Mutating a nanobody against an esterase from the FCB group

The starting design is a nanobody that sits against the N-terminal segment of its target, an esterase from the FCB group of bacteria. Every structure here is a prediction, and effects on binding are inferred from how those predicted interfaces score, not from measurement.

Target: MAYTTNPIRVRYSDTDQMGYMHHSNYLRFFEIARLEWLSALKISYLEMEKNGIWLPVVSAKVAFKAPSYFDDELVVTVHLEAPPTASLLFSYQIHNQHQKQVCEGVTKLAFLDAQRQRPRRCPESLYKALTPYF

Starting nanobody: QVKLQESGGGLVQPGGSLRLSCASSVPLNFLTTMGWYRQAPGKQRELVAGINGLRSTDYADSVKGRFTISRDDAKNTVFLQMNSLTTEDTAVYYCNAKALVRGREKDYWGQGTQVTVSS

The predicted pose of the binder on its target:
């Protein structure tokens, strides 16, 4: 089930000398989207980390389709590509206020047992919380 | 899985106003669009108003300037403000929501609420 963020306004600090949003900010917007998605499900990243479950990004792919400018309003649509395993595979699309796609991408995150420094499976409580949405 | 509950329908005199509400069982951010359709006796169901995640709205020509669709993400609710009602607005009003589920568009419908405009 895809999730669309509330509008994110492009600020001067997001842009470079040419007035375009610097491409690195699209990865920040992907993070905003997945954190907002988890928050909408009442899932706390901080509490997972306190419980010894880390979720690092292990890969990302990004395609830039069109420039973004100061004061644009962007929305990020995020969805989980497959049921959780030892990893989460997210896809993203970013549209502007004119409904034009400006970016798309994918991130893969891996569940890590912080104490043992080993991969682990998605926690059962998180899997159950995600079930209606995949 | 998505449940929609309408409220606010009723009987009203011509020229009056009503406000319809549609509460979603999920945050509106999981829905690509929400909207209102209506069906009068003997007629096909028709779009009245829609709103998407970018807040773009769409209205049937017959209601432009009289009806306003809006959303409250904190309450998971979409509203239809209906002003300057006429007898032609009498119908069952249905809330609709669309979502993208595993790459496929899925529709969800409420049970409908009756709006009757008469003297």
């Amino acid at each position: 089930m895809a999730y669309t963020t509330n509008p994110i306004r492009v600020r001067y600090s997001d842009t470079d000398q040419m007035g375009y949003m610097h491409h690195s900010n699209y990865l920040r917007f992907f993070e905003i989207a997945r954190l907002e998605w988890l928050s909408a499900l009442k899932i706390s990243y901080l509490e997972m980390e306190k419980n010894g479950i880390w979720l690092p990004v292990v890969s990302a792919k990004v395609a830039f389709k069109a420039p973004s400018y100061f004061d644009d309003e962007l929305v990020v649509t995020v969805h989980l590509e497959a049921p959780p395993t030892a990893s989460l595979l997210f896809s993203y699309q970013i549209h502007n206020q004119h409904q034009k796609q400006v970016c798309e991408g994918v991130t893969k995150l891996a569940f890590l047992d912080a104490q043992r420094q080993r991969p682990r499976r998605c926690p059962e409580s998180l899997y159950k919380a995600l079930t209606p949405y995949f | 899985q998505v449940k929609l509950q309408e409220s606010g329908g009723g009987l009203v005199q011509p020229g009056g106003s009503l406000r319809l509400s549609c509460a979603s069982s999920v945050p509106l951010n999981f829905l690509t669009t929400m909207g209102w359709y209506r069906q009068a006796p003997g007629k096909q169901r028709e779009l009245v108003a829609g709103i998407n995640g970018l807040r773009s709205t769409d209205y049937a020509d017959s209601v432009k300037g009289r009806f306003t669709i809006s959303r409250d993400d904190a309450k998971n609710t979409v509203f239809l403000q209906m002003n300057s009602l006429t007898t032609e607005d009498t119908a069952v009003y249905y809330c609709n929501a669309k979502a993208l589920v595993r790459g496929r568009e899925k529709d969800y419908w409420g049970q409908g609420t009756q709006v009757t405009v008469s003297s």

Residues are numbered sequentially along each chain, without an antibody scheme. In the binder's CDR1, Asn29 hydrogen-bonds to the target's Thr4 and Asn6 and rests against Tyr3, while Phe30 lies among Met1, Tyr3 and the helical residues Trp37, Leu41 and Tyr133. Leu54 in CDR2 meets the target's Val75 and Gln99. In CDR3, Leu100 pairs its backbone with the target's Ala2, and Arg102 reaches the terminal Phe134. The framework's Gln1 touches the target's Pro132. Each mutant is compared with the parent sequence, meaning the best design so far.

1. The first mutant, N29A, ranks far lower than the parent sequence. Asn29 in CDR1 bonds to the target's Asn6 and the backbone of Thr4, and a methyl group cannot replace its amide. The complex is no longer predicted with confidence, suggesting that this side chain helps anchor the binder.

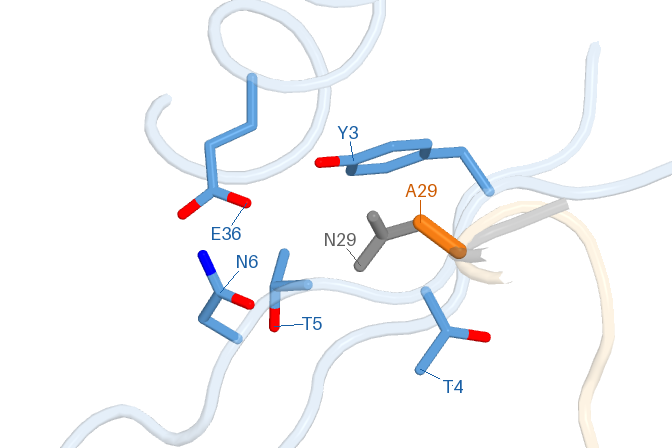
N29A beside the target's Tyr3, Thr4 and Asn6, with the old side chain gray, the new one orange and target residues blue. The close-ups each come from a single predicted structure, whose polar contacts are dashed; some don't hold up in repeat predictions, and the text doesn't count them.

2. Together, F30I and L100W are predicted to impair binding severely. No reliable pose emerges. Isoleucine removes the binder's ring from among the target's Tyr3, Trp37 and Tyr133, while tryptophan adds bulk beside Ala2. Either change could be responsible.

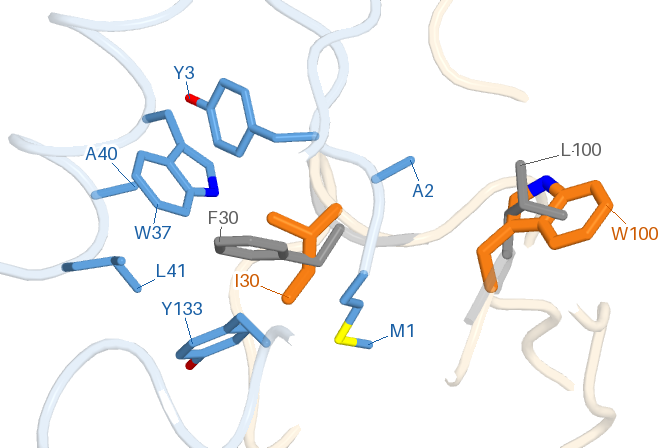
F30I and L100W, overlaid on the parent's pose near the target's Ala2, Tyr3 and Trp37.

3. F30V with L100V is also far inferior by the score. Valine is hydrophobic but short, so at position 30 it would probably leave much of the target's aromatic patch uncovered. With the placement uncertain and CDR3 changed too, that remains an inference.

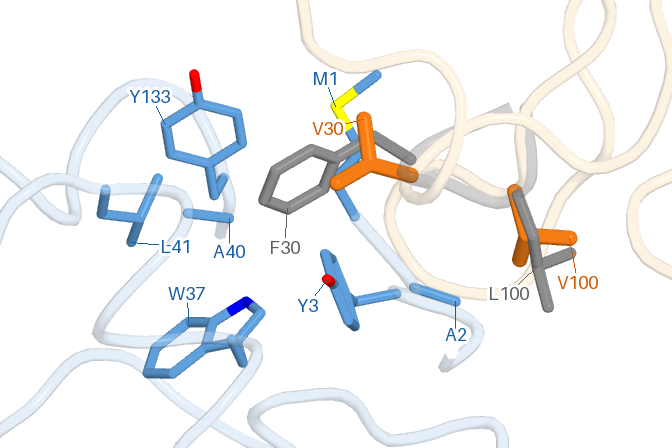
F30V and L100V, overlaid on the parent's pose near the target's Ala2, Trp37 and Tyr133.

4. The pair F30M and R102Y is computed to be strongly unfavorable. Methionine is flexible and lacks phenylalanine's flat face, and tyrosine replaces the arginine that bonds to the backbone of the target's Phe134. Without a dependable model, we cannot separate their effects.

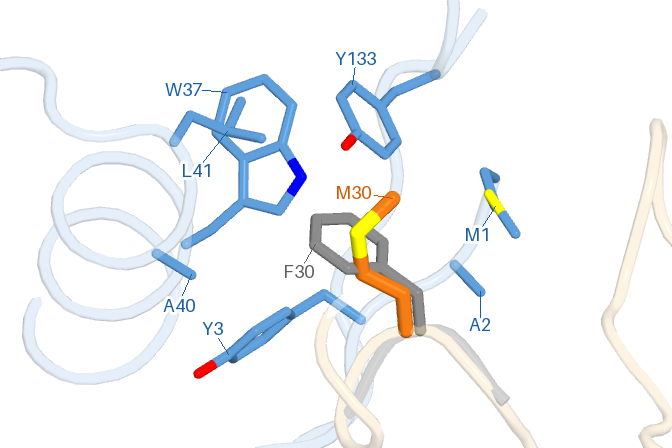
F30M, overlaid on the parent's pose among the target's Met1, Tyr3, Trp37 and Tyr133.

5. Combining N29L, G53D and R102A gives a mutant that ranks much lower, with no trustworthy pose. Leucine is about the size of asparagine, but its side chain cannot hydrogen-bond to the target's Thr4 or Asn6. Alanine gives up the reach to Phe134, and aspartate adds charge at a CDR2 position that had no steady contact.

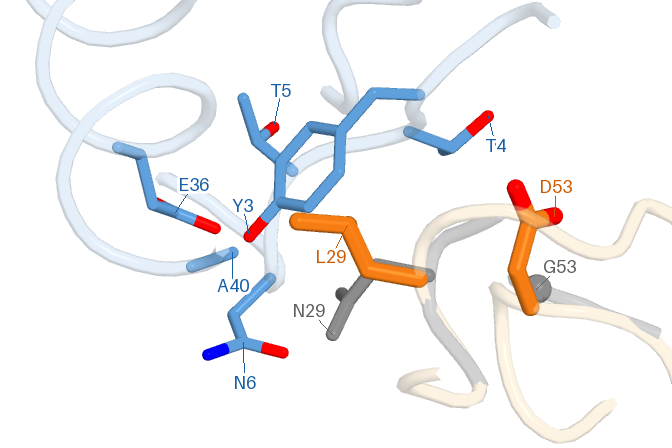
N29L and G53D, overlaid on the parent's pose near the target's Thr4 and Asn6.

6. N29Q, F30L and L54F together are predicted to impair binding greatly. Glutamine lengthens the amide facing the target's Asn6, leucine removes the ring beside Trp37, and phenylalanine enlarges the contact at Val75. The resulting pose is too uncertain to tell us which matters.

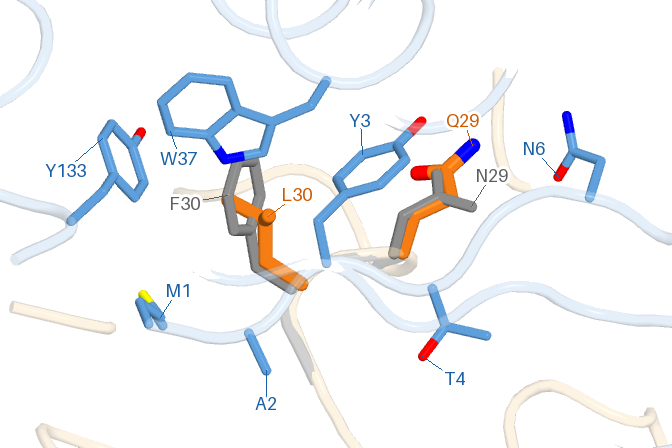
F30L and N29Q, overlaid on the parent's pose near the target's Tyr3, Asn6 and Trp37.

7. L54F with K106E ranks about level with the parent sequence. The new CDR2 ring keeps leucine's contacts with the target's Val75 and Gln99 and spreads onto His95, Asn96 and Gln97. Position 106 in CDR3 makes no steady contact with either charge. Wider coverage brings no net gain here, so the starting design stays.

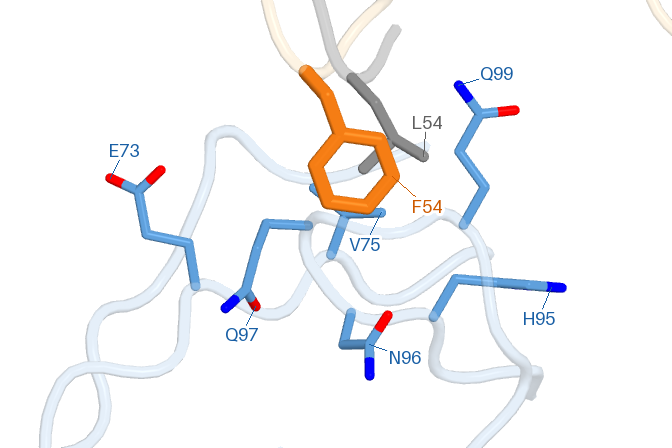
L54F beside the target's Val75, His95, Asn96, Gln97 and Gln99.

8. L54W is predicted to improve binding. Tryptophan covers the same strand and loop residues as phenylalanine did, and adds a hydrogen bond to the backbone of the target's Glu73. A broad ring system carrying an NH donor seems well suited to this mix of nonpolar surface and polar groups. This mutant becomes the parent sequence.

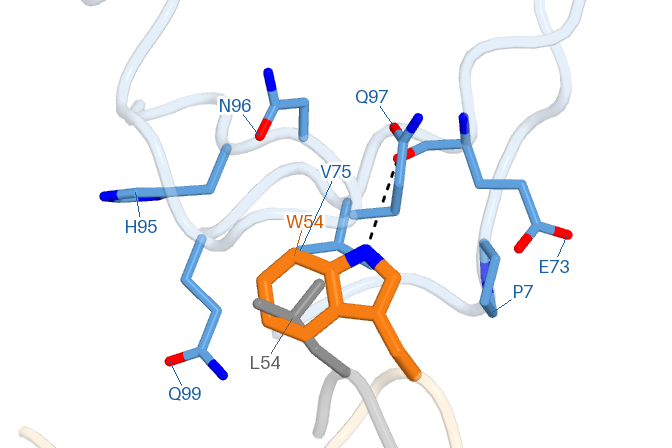
L54W beside the target's Glu73, Val75, His95 and Gln99.

9. The mutant carrying N29L, W54Q and L100W is far inferior by the score and cannot be placed reliably. It removes both the amide that bonds to the target's Asn6 and the indole lying over Val75 and His95, while enlarging the residue next to Ala2. No single mutation can be blamed.

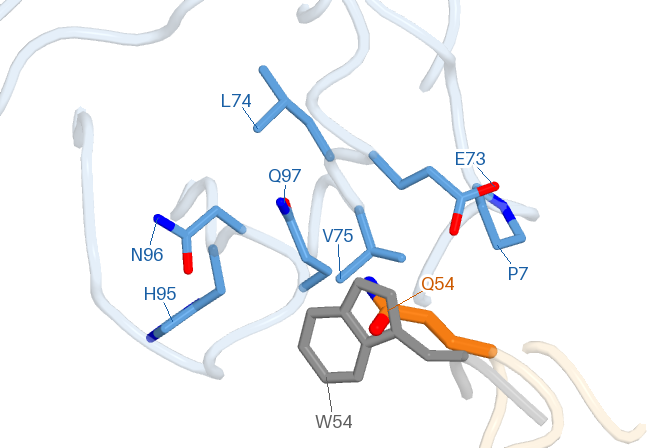
W54Q, overlaid on the parent's pose near the target's Glu73, Val75 and His95.

10. F30I on its own ranks far lower. Even with Trp54 present in the binder, the prediction loses its clear pose. Hydrophobicity alone is evidently insufficient here: a branched aliphatic group probably cannot match a flat ring among the target's Tyr3, Trp37 and Tyr133.

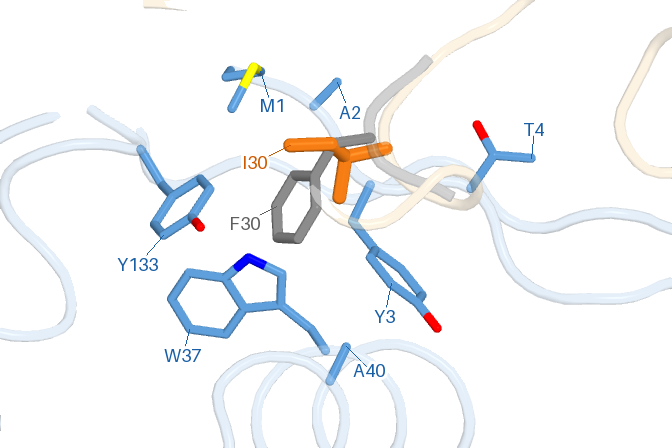
F30I, overlaid on the parent's pose among the target's Tyr3, Trp37 and Tyr133.

11. V26L, F30L and G53P are jointly computed to be unfavorable. In the parent sequence, Val26 only grazes the target's Tyr133 and Gly53 only brushes Pro7. The mutant's placement is doubtful. Losing the well-embedded Phe30 ring is the likeliest cause, though it is not isolated.

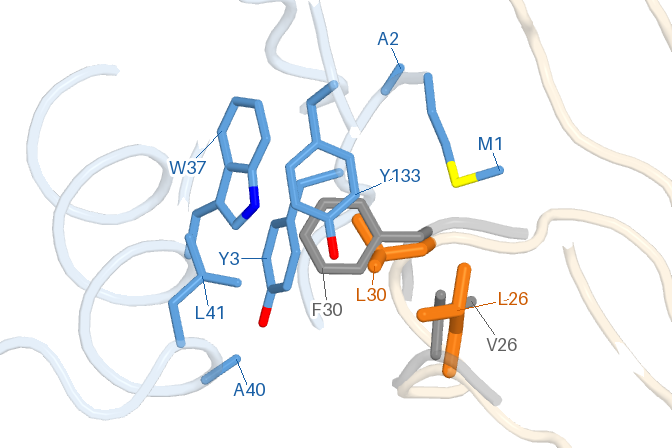
F30L and V26L near the target's Tyr3, Trp37, Leu41 and Tyr133.

12. W54H with R102L leaves the ranking essentially unchanged. Histidine still meets the target's Val75, His95 and Gln99, but loses Asn96, Gln97 and the bond to Glu73. Leucine trades arginine's hydrogen bond to Phe134 for nonpolar contact with it. The changes may offset each other, and the parent sequence is retained.

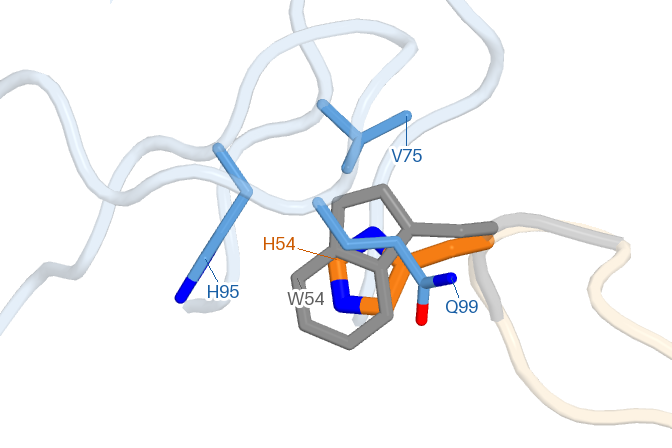
W54H near the target's Val75, His95 and Gln99, with the parent overlaid on the new pose.

13. N29H is inferior by the score, and its pose is unreliable. Histidine can form hydrogen bonds, but its ring is bulkier than an amide and points its polar atoms differently. The site along the target's Thr4 and Asn6 appears to need a particular geometry as well as polarity.

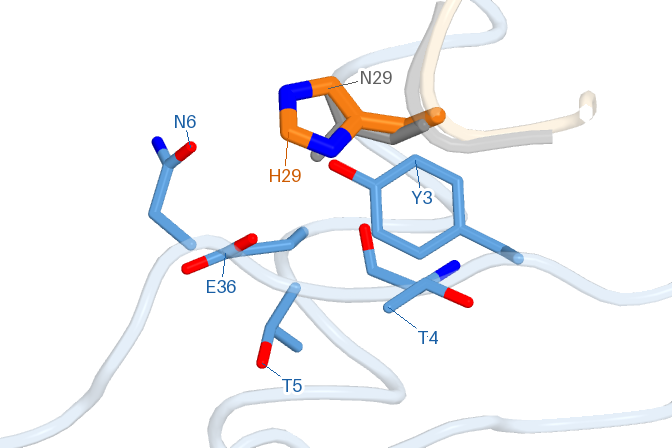
N29H beside the target's Tyr3, Thr4 and Asn6.

14. M34L with L100I ranks higher. Ile100 preserves the backbone pairing with the target's Ala2 and now nestles against that residue as well. Branching near the backbone generally suits an extended chain, which may help. Position 34 in CDR1 has no steady target contact before or after, but could act indirectly. Both mutations enter the parent sequence.

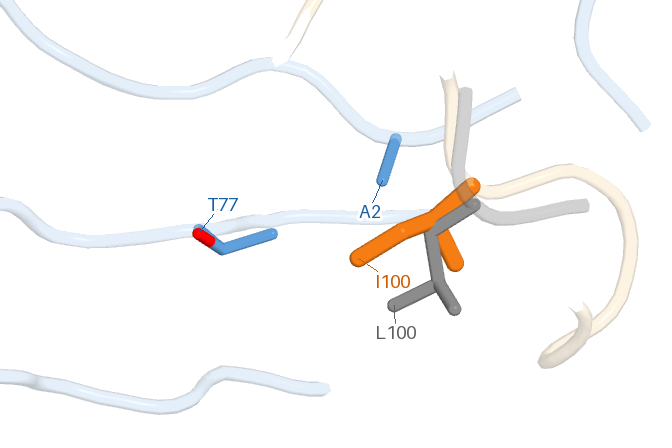
L100I beside the target's Ala2 and Thr77.

15. R55L, I100V and V101M are predicted to impair binding sharply. In CDR2, leucine forfeits the hydrogen bond from Arg55 to the target's Asn6. Val100 keeps the backbone pairing with Ala2 but loses the close packing, while Met101 makes fuller contact with Met1. The binder's Trp54 also gains the target's Leu74 but loses Gln99 and its bond to Glu73. The losses apparently outweigh the new contacts.

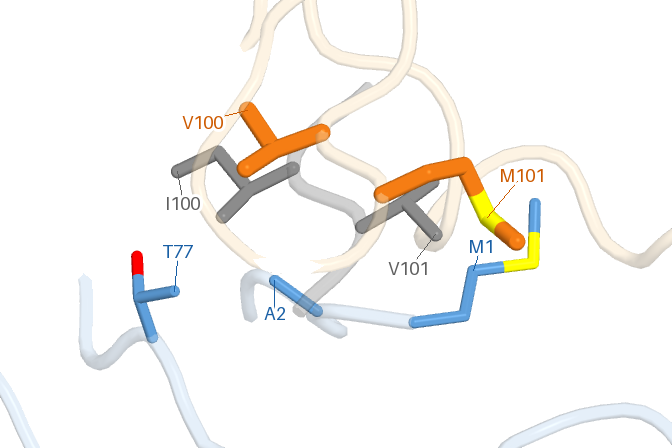
I100V and V101M near the target's Met1, Ala2 and Thr77.

16. N29Y with F30Y is computed to be highly unfavorable, leaving no credible pose. One tyrosine replaces the compact amide beside the target's Thr4. The other keeps a ring at position 30 but adds a hydroxyl in largely hydrophobic surroundings. We cannot tell whether that hydroxyl would be tolerated alone.

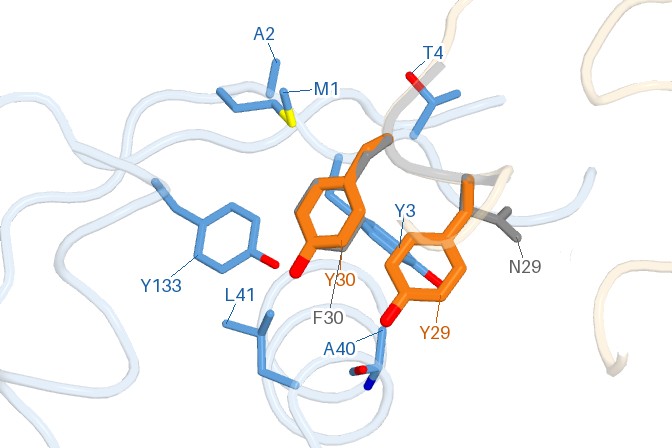
F30Y and N29Y, overlaid on the parent's pose near the target's Tyr3, Thr4 and Tyr133.

17. The combination of P27N, G53P and K106E is superior by the score. Asn27 in CDR1 settles against the target's Ala40, which proline only skimmed. Pro53 rests on the target's Thr4 and may stiffen CDR2, while Glu106 makes no steady contact. The binder's Asn29 exchanges one bond to the Thr4 backbone for a bond to Tyr3. The credit cannot be divided, and all three mutations are carried forward.

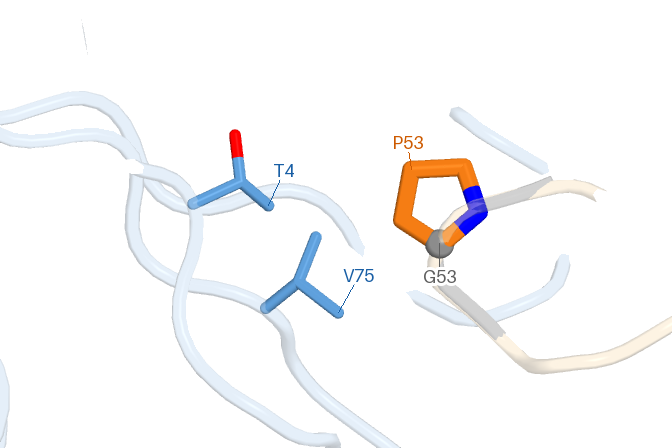
G53P beside the target's Thr4 and Val75.

18. N29Q ranks lower. Glutamine keeps the bond to the target's Asn6 and the backbone pairing with Thr4, but swaps the bond to Tyr3 for another to the Thr4 backbone. The binder's Pro53 also picks up contact with the target's Val75. These contacts do not clearly explain the drop, though the longer, more flexible side chain may fit less well.

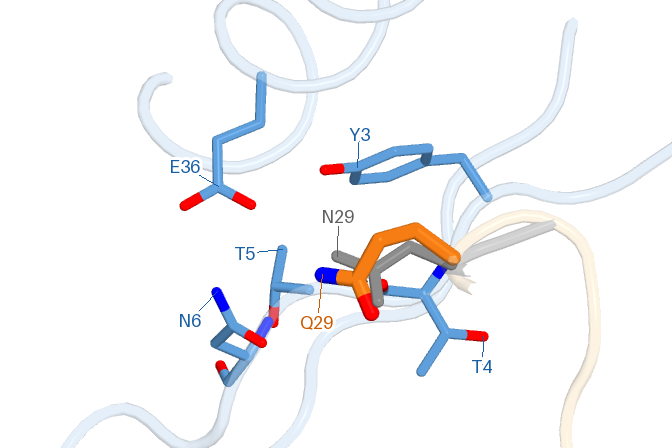
N29Q beside the target's Tyr3, Thr4 and Asn6.

The best design overall is mutant 17, carrying P27N, M34L, G53P, L54W, L100I and K106E. It ranks far higher than the starting design, and its interface is predicted with confidence.

Final nanobody: QVKLQESGGGLVQPGGSLRLSCASSVNLNFLTTLGWYRQAPGKQRELVAGINPWRSTDYADSVKGRFTISRDDAKNTVFLQMNSLTTEDTAVYYCNAKAIVRGREEDYWGQGTQVTVSS

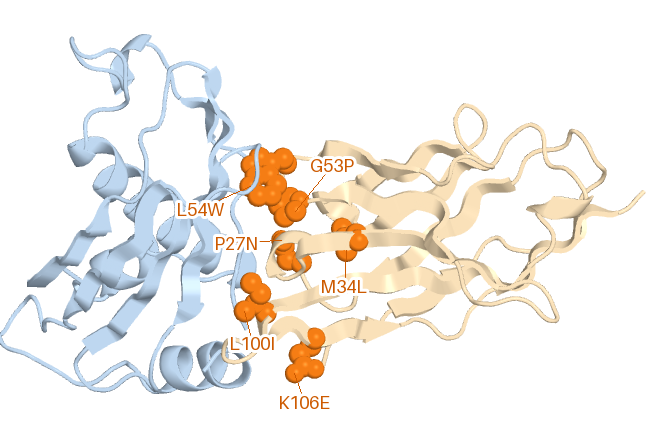
The final complex, with the target pale blue, the binder pale orange and side chains that differ from the start as orange spheres.

What does this target want? The predictions favor a binder that holds its N-terminal segment through CDR1, with a short amide, Asn29, bonding to the target's Tyr3 and Asn6, and a flat hydrophobic ring, Phe30, among Tyr3, Trp37, Leu41 and Tyr133. Every mutant altering either position ranks lower, so smaller, longer or ring-bearing replacements for Asn29 and aliphatic replacements for Phe30 are best avoided.

In CDR2, the predictions favor a large aromatic with a hydrogen-bond donor: Trp54 covers the target's Val75 and His95 and, in the final model, bonds to the backbones of Glu73 and Asn96. The binder's Ile100 against the target's Ala2, Asn27 against Ala40 and Pro53 against Thr4 are favored too, though only as parts of combinations. Keeping Arg55 for its bond to the target's Asn6 looks prudent, while position 102 appears more tolerant. Added contact alone is not enough, and the predicted gains all come with Asn29 and Phe30 left in place.